The target is a Dabb family protein.

Target sequence: MIRHMVLFRRHPDASDHQIAALLAMLRKLPETIPEIRSFEVANDEVGSDRSATFGLLSHFDDMAALRRYQEHPDHQAVVAHIRVLTEWSRTWDYTVETSESSETCDA

Starting minibinder: GSEEERRRERATRLAEKYENEVVEQMVEIVRRRGGSADPEYAEAIWKSGMRNFIIFLKAYGFSDEEIEEWYERLKRRMEEAWREIAEEAQ

The two are predicted to dock like this:
Amino acid sequence: MIRHMVLFRRHPDASDHQIAALLAMLRKLPETIPEIRSFEVANDEVGSDRSATFGLLSHFDDMAALRRYQEHPDHQAVVAHIRVLTEWSRTWDYTVETSESSETCDA
Amino acid sequence: GSEEERRRERATRLAEKYENEVVEQMVEIVRRRGGSADPEYAEAIWKSGMRNFIIFLKAYGFSDEEIEEWYERLKRRMEEAWREIAEEAQ
Repeated sequence: MIRHMVLFRRHPDASDHQIAALLAMLRKLPETIPEIRSFEVANDEVGSDRSATFGLLSHFDDMAALRRYQEHPDHQAVVAHIRVLTEWSRTWDYTVETSESSETCDA
Repeated sequence: GSEEERRRERATRLAEKYENEVVEQMVEIVRRRGGSADPEYAEAIWKSGMRNFIIFLKAYGFSDEEIEEWYERLKRRMEEAWREIAEEAQ
């Protein structure tokens, strides 16, 4: 399983309303992109000089699934808004173990 | 001006940046595919992107007439960009 993490810093000219609209666009992607196994979008709550503004945490079956997600038309349409409304973004992609072999409910 | 006027100016700047970004994105997609566009893929991105763009413009108080002007200008720029790429591939 691939974990896809992205942190974003809002553009100085972006309003709170515009950022909220962007988060709403992101949150709708799982409705149309079947490769997404999980998708969480959240605002940063600390707000320090080192903080991003918001981020996402998502999971995909493998690297091929991640590529299909990134090339999906709905994702590409959101990328244009991301580039306008954010000053920078940083990604972190890595393999995580699946937990299908671990069952605690029998204990 | 007013607070609303300044807010409108920022929204206009961001809408212009979005328009430019959409054109650049379409050019990049066509070039990555060897100078030939997949019309269905490009159209799907266009439709999804335009829906979001219209919602964005309405949220900032642009009139239906202003939104129509943004749409028609963007459409013309997209068609011009695609034509230039098709000519380069000859």

All structures and binding effects here are computed predictions, not measurements.

The binder variant Tyr18 to Gln should bind the target about as well as the starting design, which stays as the baseline. On the binder's first helix, Tyr18 lies against target Ala80, His81 and Val84. Glutamine loses Ala80 but keeps the other two and hydrogen bonds to His81, while binder Arg51 gains a salt bridge to target Asp74. The new contacts may offset the loss of the ring.

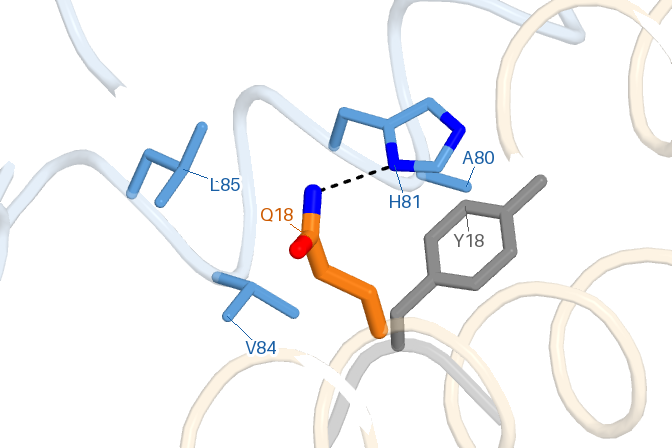
Binder Tyr18 to Gln, with the old side chain gray, the new one orange, and target Ala80, His81, Val84 and Leu85 blue. The close-ups each come from a single predicted structure, whose polar contacts are dashed; the text goes by what most predictions agree on, which may be fewer bonds.

Ile29 to Phe with Asn52 to Leu is predicted to reduce affinity. In the baseline, binder Ile29 on the first helix only grazes target Gln76, and Asn52 on the second rests against target Met25 and His81. The variant cannot be placed reliably on the target, so no new contacts show whether the added bulk or the lost amide is responsible.

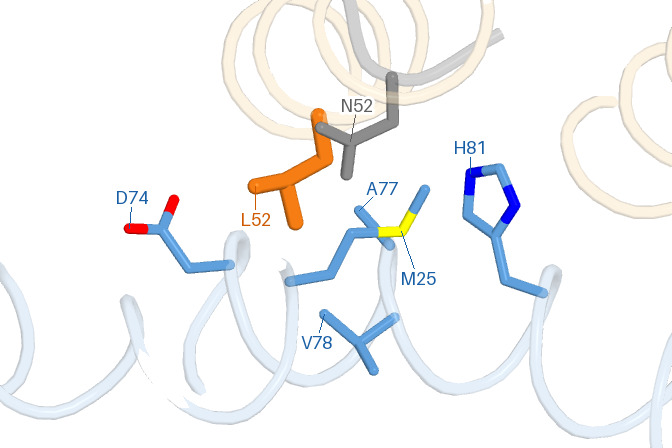
Binder Asn52 to Leu, with target Met25, Asp74, Ala77, Val78 and His81.

Carrying Ala44 to Ile and Tyr60 to Gln, the binder is expected to be greatly impaired in binding relative to the baseline. Both sit on the second helix, where Ala44 meets target Pro73, and Tyr60 hydrogen bonds to target Ser15 and leans on target Gln18. Crowding at Pro73 or loss of the aromatic ring could hurt, but no dependable complex emerges to distinguish them.

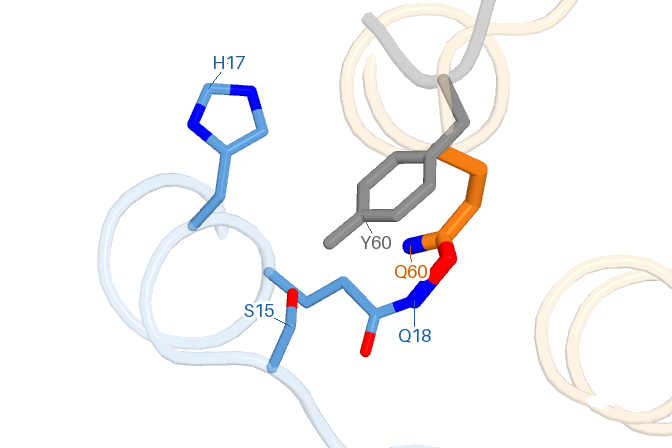
Binder Tyr60 to Gln, with target Ser15, His17 and Gln18.

With Tyr18 to Phe and Ala59 to Leu, the binder's modelled interaction is weaker than the baseline's. The first replacement removes the hydroxyl from the ring beside target Ala80, His81 and Val84. The second enlarges a small second-helix residue touching target His17. The variant's placement is uncertain, which leaves the cause open.

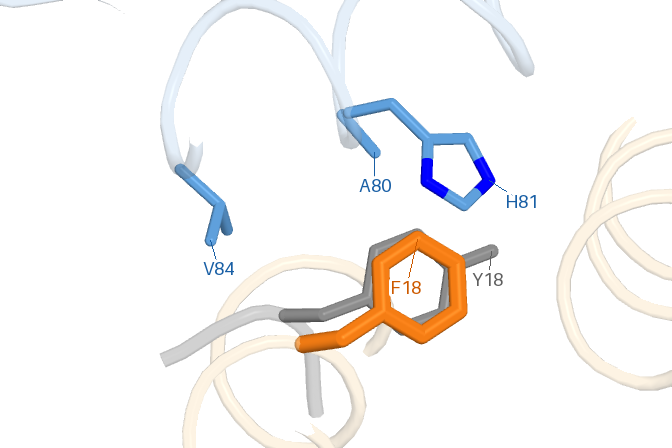
Binder Tyr18 to Phe, with target Ala80, His81 and Val84.

The Phe56 to Leu variant should bind more tightly than the baseline. On the second helix, Phe56 contacts target Gln18 and Leu85. Leucine keeps Leu85 and trades Gln18 for target Met25 and His81, and binder Tyr18 gains a hydrogen bond to that histidine. A smaller, branched side chain probably fits this largely nonpolar patch better than a flat ring. The variant becomes the baseline.

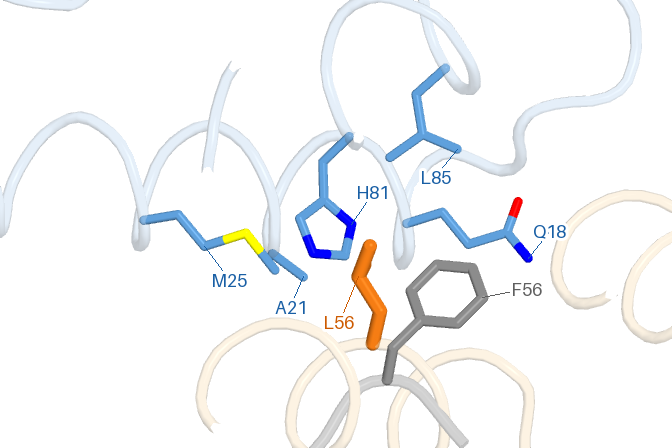
Binder Phe56 to Leu, with target Gln18, Ala21, Met25, His81 and Leu85.

Glu5 to Arg with Leu14 to Arg, both on the first helix, is predicted to enhance affinity greatly. Position 5 has no lasting target contact before or after. Leu14 sits against target Asp13 and Val84, whereas Arg14 only brushes target Ser15 and Gln18. The binder shifts: its Arg10 and Arg13 leave target Asp13, and its Lys17 leaves target Val84. In exchange, binder Tyr18, Val22 and Gln25 reach target Leu85, His81 and Ala80, respectively. The gain may come from this reseating along the target helix, though neither replacement is tested alone. Both are carried forward.

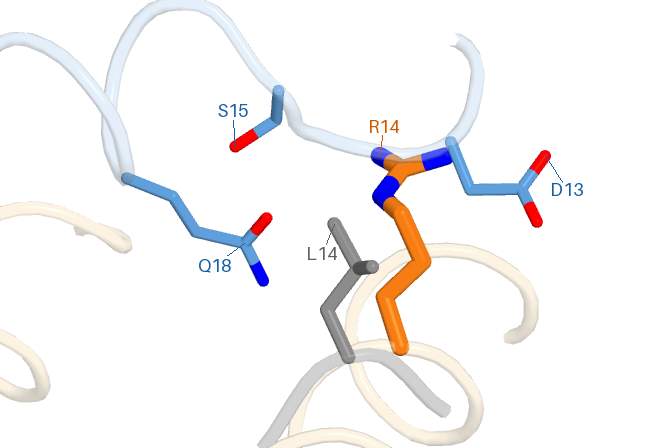
Binder Leu14 to Arg, with the old binder overlaid on the new placement, near target Asp13, Ser15 and Gln18.

Carrying Ile29 to Arg and Asn52 to Ile, the binder is impaired in predicted binding relative to the new baseline. Ile29 now contacts target Gln76, Val79, Ala80 and Arg83. Arginine hydrogen bonds to Gln76, but loses Ala80 and brings its positive charge near Arg83. Ile52 keeps asparagine's contacts with target Met25 and His81 and adds Ala21 and Leu22. Elsewhere, binder Arg51 loses its salt bridge to target Asp74, and binder Tyr60 its hydrogen bond to target Gln18. Repulsion and lost polar contacts may outweigh the extra packing.

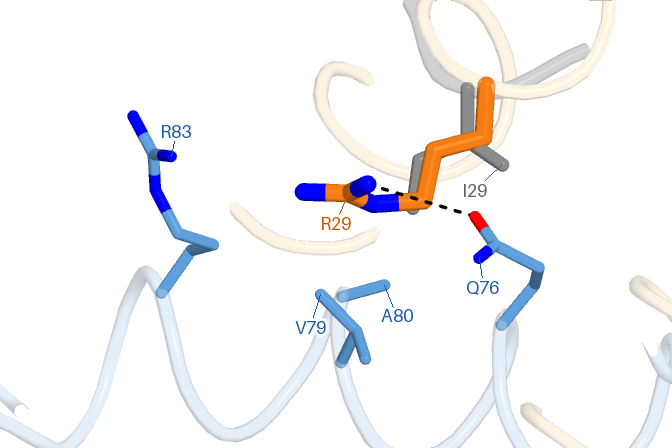
Binder Ile29 to Arg, with target Gln76, Val79, Ala80 and Arg83.

With Tyr18 to Gln and Tyr60 to Ser, the computed interaction is far weaker than the baseline's. Binder Tyr18 now touches target Gln18, His81, Val84 and Leu85 and hydrogen bonds to His81; glutamine retains only Val84. Ser60 preserves the hydrogen bond to target Gln18 but not the ring's packing against it. Glutamine at binder position 18 is neutral in the starting design, so the tyrosine may matter more since the shift, or much of the cost may lie at position 60.

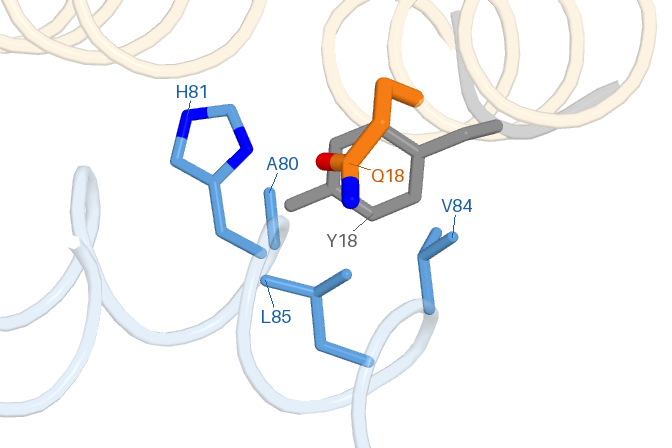
Binder Tyr18 to Gln, with the old binder overlaid on the new placement, near target Ala80, His81, Val84 and Leu85.

The variant combining Glu19 to Tyr and Glu28 to Arg should bind less tightly than the baseline. On the first helix, position 19 makes no persistent target contact in either form. Glu28 lightly touches target Arg83, and arginine loses that contact, perhaps because attraction turns to repulsion. Binder Phe53 and Ile55 also lose target His81 and Lys28, respectively, which the local changes do not readily explain.

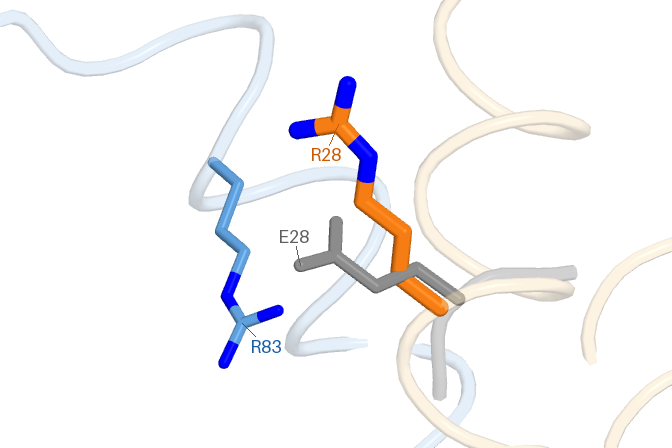
Binder Glu28 to Arg, with target Arg83.

Tyr18 to Glu with Glu21 to Tyr is predicted to reduce affinity sharply. Binder Glu18 touches and hydrogen bonds to target Gln18 but gives up target His81, Val84 and Leu85. A helical turn away, Tyr21 contacts only target Val84, as Glu21 does. A carboxylate likely suits this mostly nonpolar surface poorly, and the new ring does not appear to substitute for the old one.

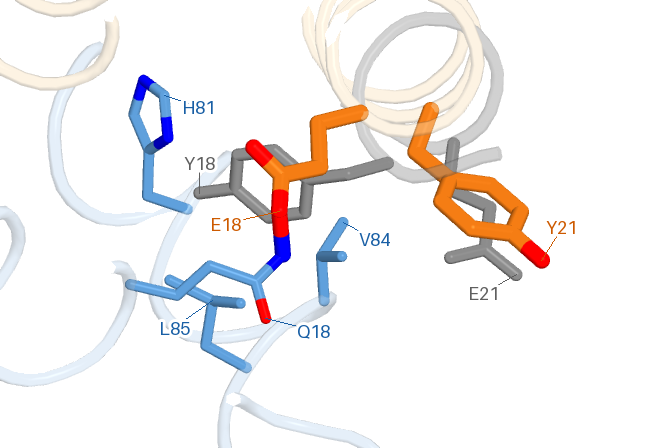
Binder Tyr18 to Glu and Glu21 to Tyr, with target Gln18, His81, Val84 and Leu85.

Carrying Ile29 to Val and Leu56 to Ile, the binder is expected to be impaired in binding relative to the baseline. The shorter valine keeps target Gln76 but loses Val79, Ala80 and Arg83. Binder Leu56 now meets target Gln18 and Ala21, while isoleucine meets Ala21 and Met25. Both replacements preserve hydrophobicity, so reduced reach or altered branching probably accounts for the loss.

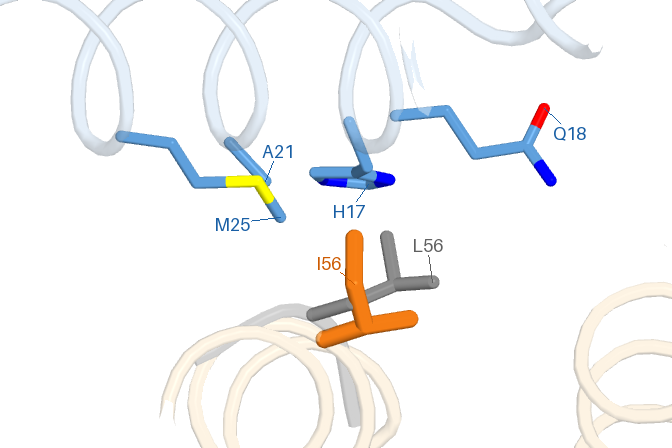
Binder Leu56 to Ile, with target His17, Gln18, Ala21 and Met25.

With Gly49 to Leu alone, the modelled interaction is far weaker than the baseline's. Gly49, on the second helix, just skims target Ala77, whereas leucine presses against both Ala77 and His81. Added contact is no benefit here. Having no side chain, glycine probably lets the binder and target helices approach closely, and leucine may crowd that gap.

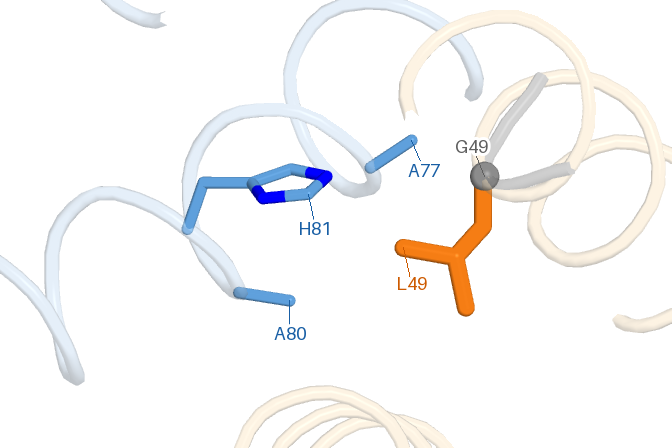
Binder Gly49 to Leu, with target Ala77, Ala80 and His81.

The variant combining Arg14 to Tyr and Arg33 to Ala should bind far less tightly than the baseline. Unlike the peripheral Arg14, Tyr14 settles against target Gln18, Val84 and Leu85 and hydrogen bonds to His81. The binder shifts, however, and its Tyr18 loses Val84, Leu85 and its own bond to His81. Farther along the first helix, Ala33 forfeits arginine's salt bridge to target Glu71 and hydrogen bond to target Gln76. One tyrosine seems largely to displace the other while a polar anchor is lost.

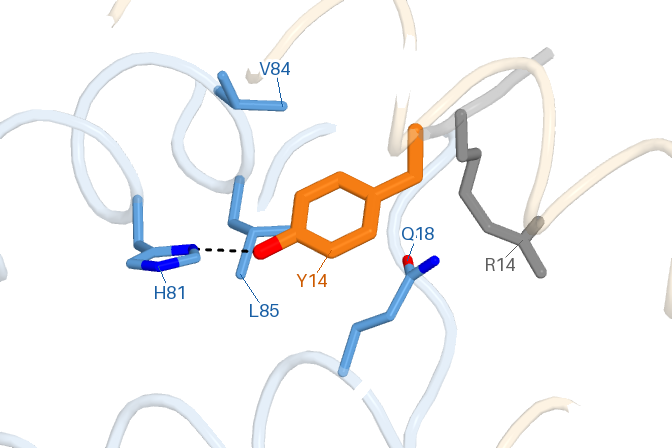
Binder Arg14 to Tyr, with the old binder overlaid on the new placement, near target Gln18, His81, Val84 and Leu85.

Arg33 to Lys with Ser48 to Leu is predicted to be a strongly affinity-reducing change. Lysine keeps the charge facing target Glu71 and Gln76 but has less reach and hydrogen-bonding capacity. On the second helix, Ser48 hydrogen bonds to target Asp74, which leucine's side chain cannot do. Nonpolar bulk beside that carboxylate is a plausible cause, but there is no trustworthy bound arrangement to check it against.

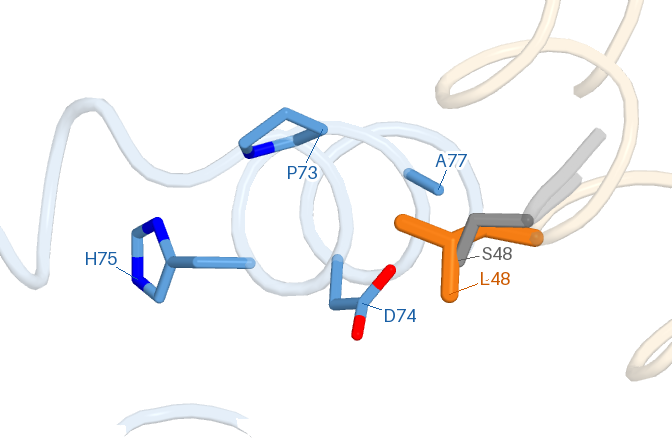
Binder Ser48 to Leu, with the variant overlaid on the earlier design's placement, near target Pro73, Asp74, His75 and Ala77.

Carrying Tyr18 to Gln and Val22 to Ala, the binder is impaired in computed binding relative to the baseline. The new glutamine hydrogen bonds to the target's Gln18 and keeps target Val84, but loses His81 and Leu85. Binder Val22 rests on target His81 and Val84, which alanine scarcely reaches. Together the replacements probably leave too little of the first helix covering this patch.

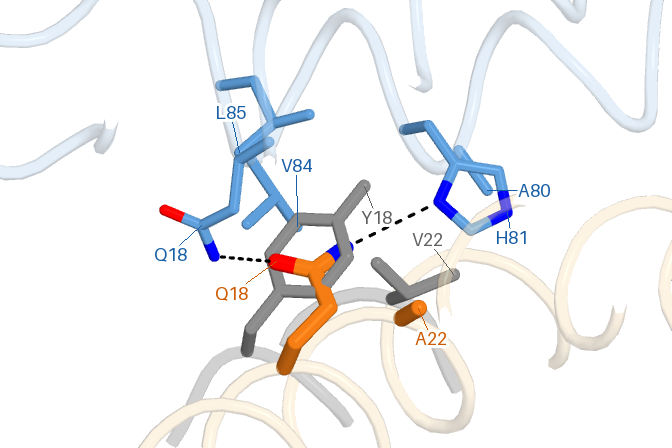
Binder Tyr18 to Gln and Val22 to Ala, with target Gln18, Ala80, His81, Val84 and Leu85.

With Ile45 to Leu and Lys47 to Arg, both on the second helix, the predicted interaction is stronger than the baseline's. Leu45 keeps isoleucine's contacts with target Pro73 and Gln76 and adds Ala77. Binder Val22 gains target Ala80, while binder Ile29 loses target Val79. Position 47 has no stable target contact in either form, so a better fit at 45 is the likelier explanation, though it is not isolated. Both replacements are kept.

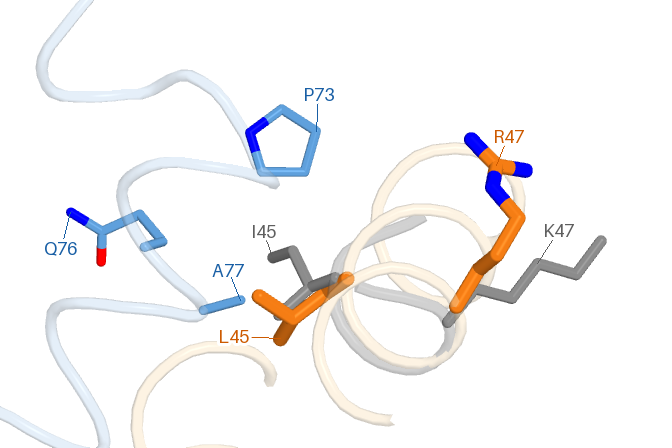
Binder Ile45 to Leu and Lys47 to Arg, with target Pro73, Gln76 and Ala77.

The best design overall carries Glu5 to Arg, Leu14 to Arg, Ile45 to Leu, Lys47 to Arg and Phe56 to Leu. It is predicted to bind far better than the starting design, and its interface is modelled with confidence.

Final sequence: GSEERRRRERATRRAEKYENEVVEQMVEIVRRRGGSADPEYAEALWRSGMRNFIILLKAYGFSDEEIEEWYERLKRRMEEAWREIAEEAQ

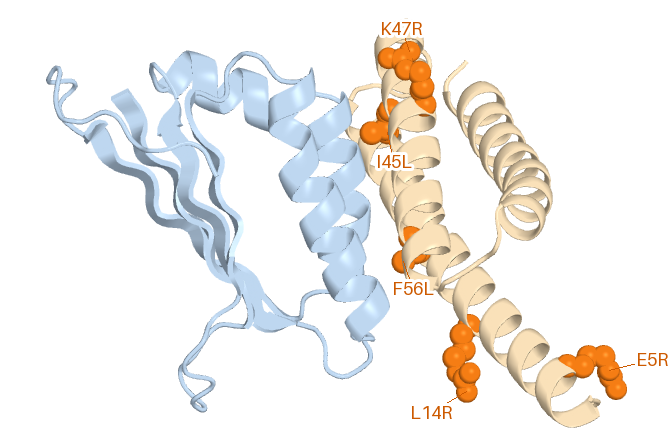
The whole final complex, with the target pale blue, the binder pale orange, and side chains that differ from the start as orange spheres.

The predictions favor two binder helices covering the target's surface from Pro73 to Leu85 and from His17 to Lys28. On the first helix, they favor a tyrosine at 18 that spans target Val84 and Leu85 and hydrogen bonds to His81, supported by the aliphatic Val22 and Ile29. On the second, they favor leucine at 45 against target Pro73, Gln76 and Ala77, leucine over phenylalanine at 56 near target Ala21, and glycine at 49. Polar contacts border this packing: binder Ser48 and Arg51 engage target Asp74, Tyr41 bonds to the backbone of target Glu71, and Tyr60 bonds to target Gln18.

The clearest thing to avoid is bulk at binder position 49. On the less direct evidence of paired replacements, the predictions also disfavor arginine at 28 or 29 near target Arg83, an acid at 18, a competing ring at 14, shorter side chains at 22, 29 or 60, nonpolar residues at 48 or 52, and the loss of Arg33.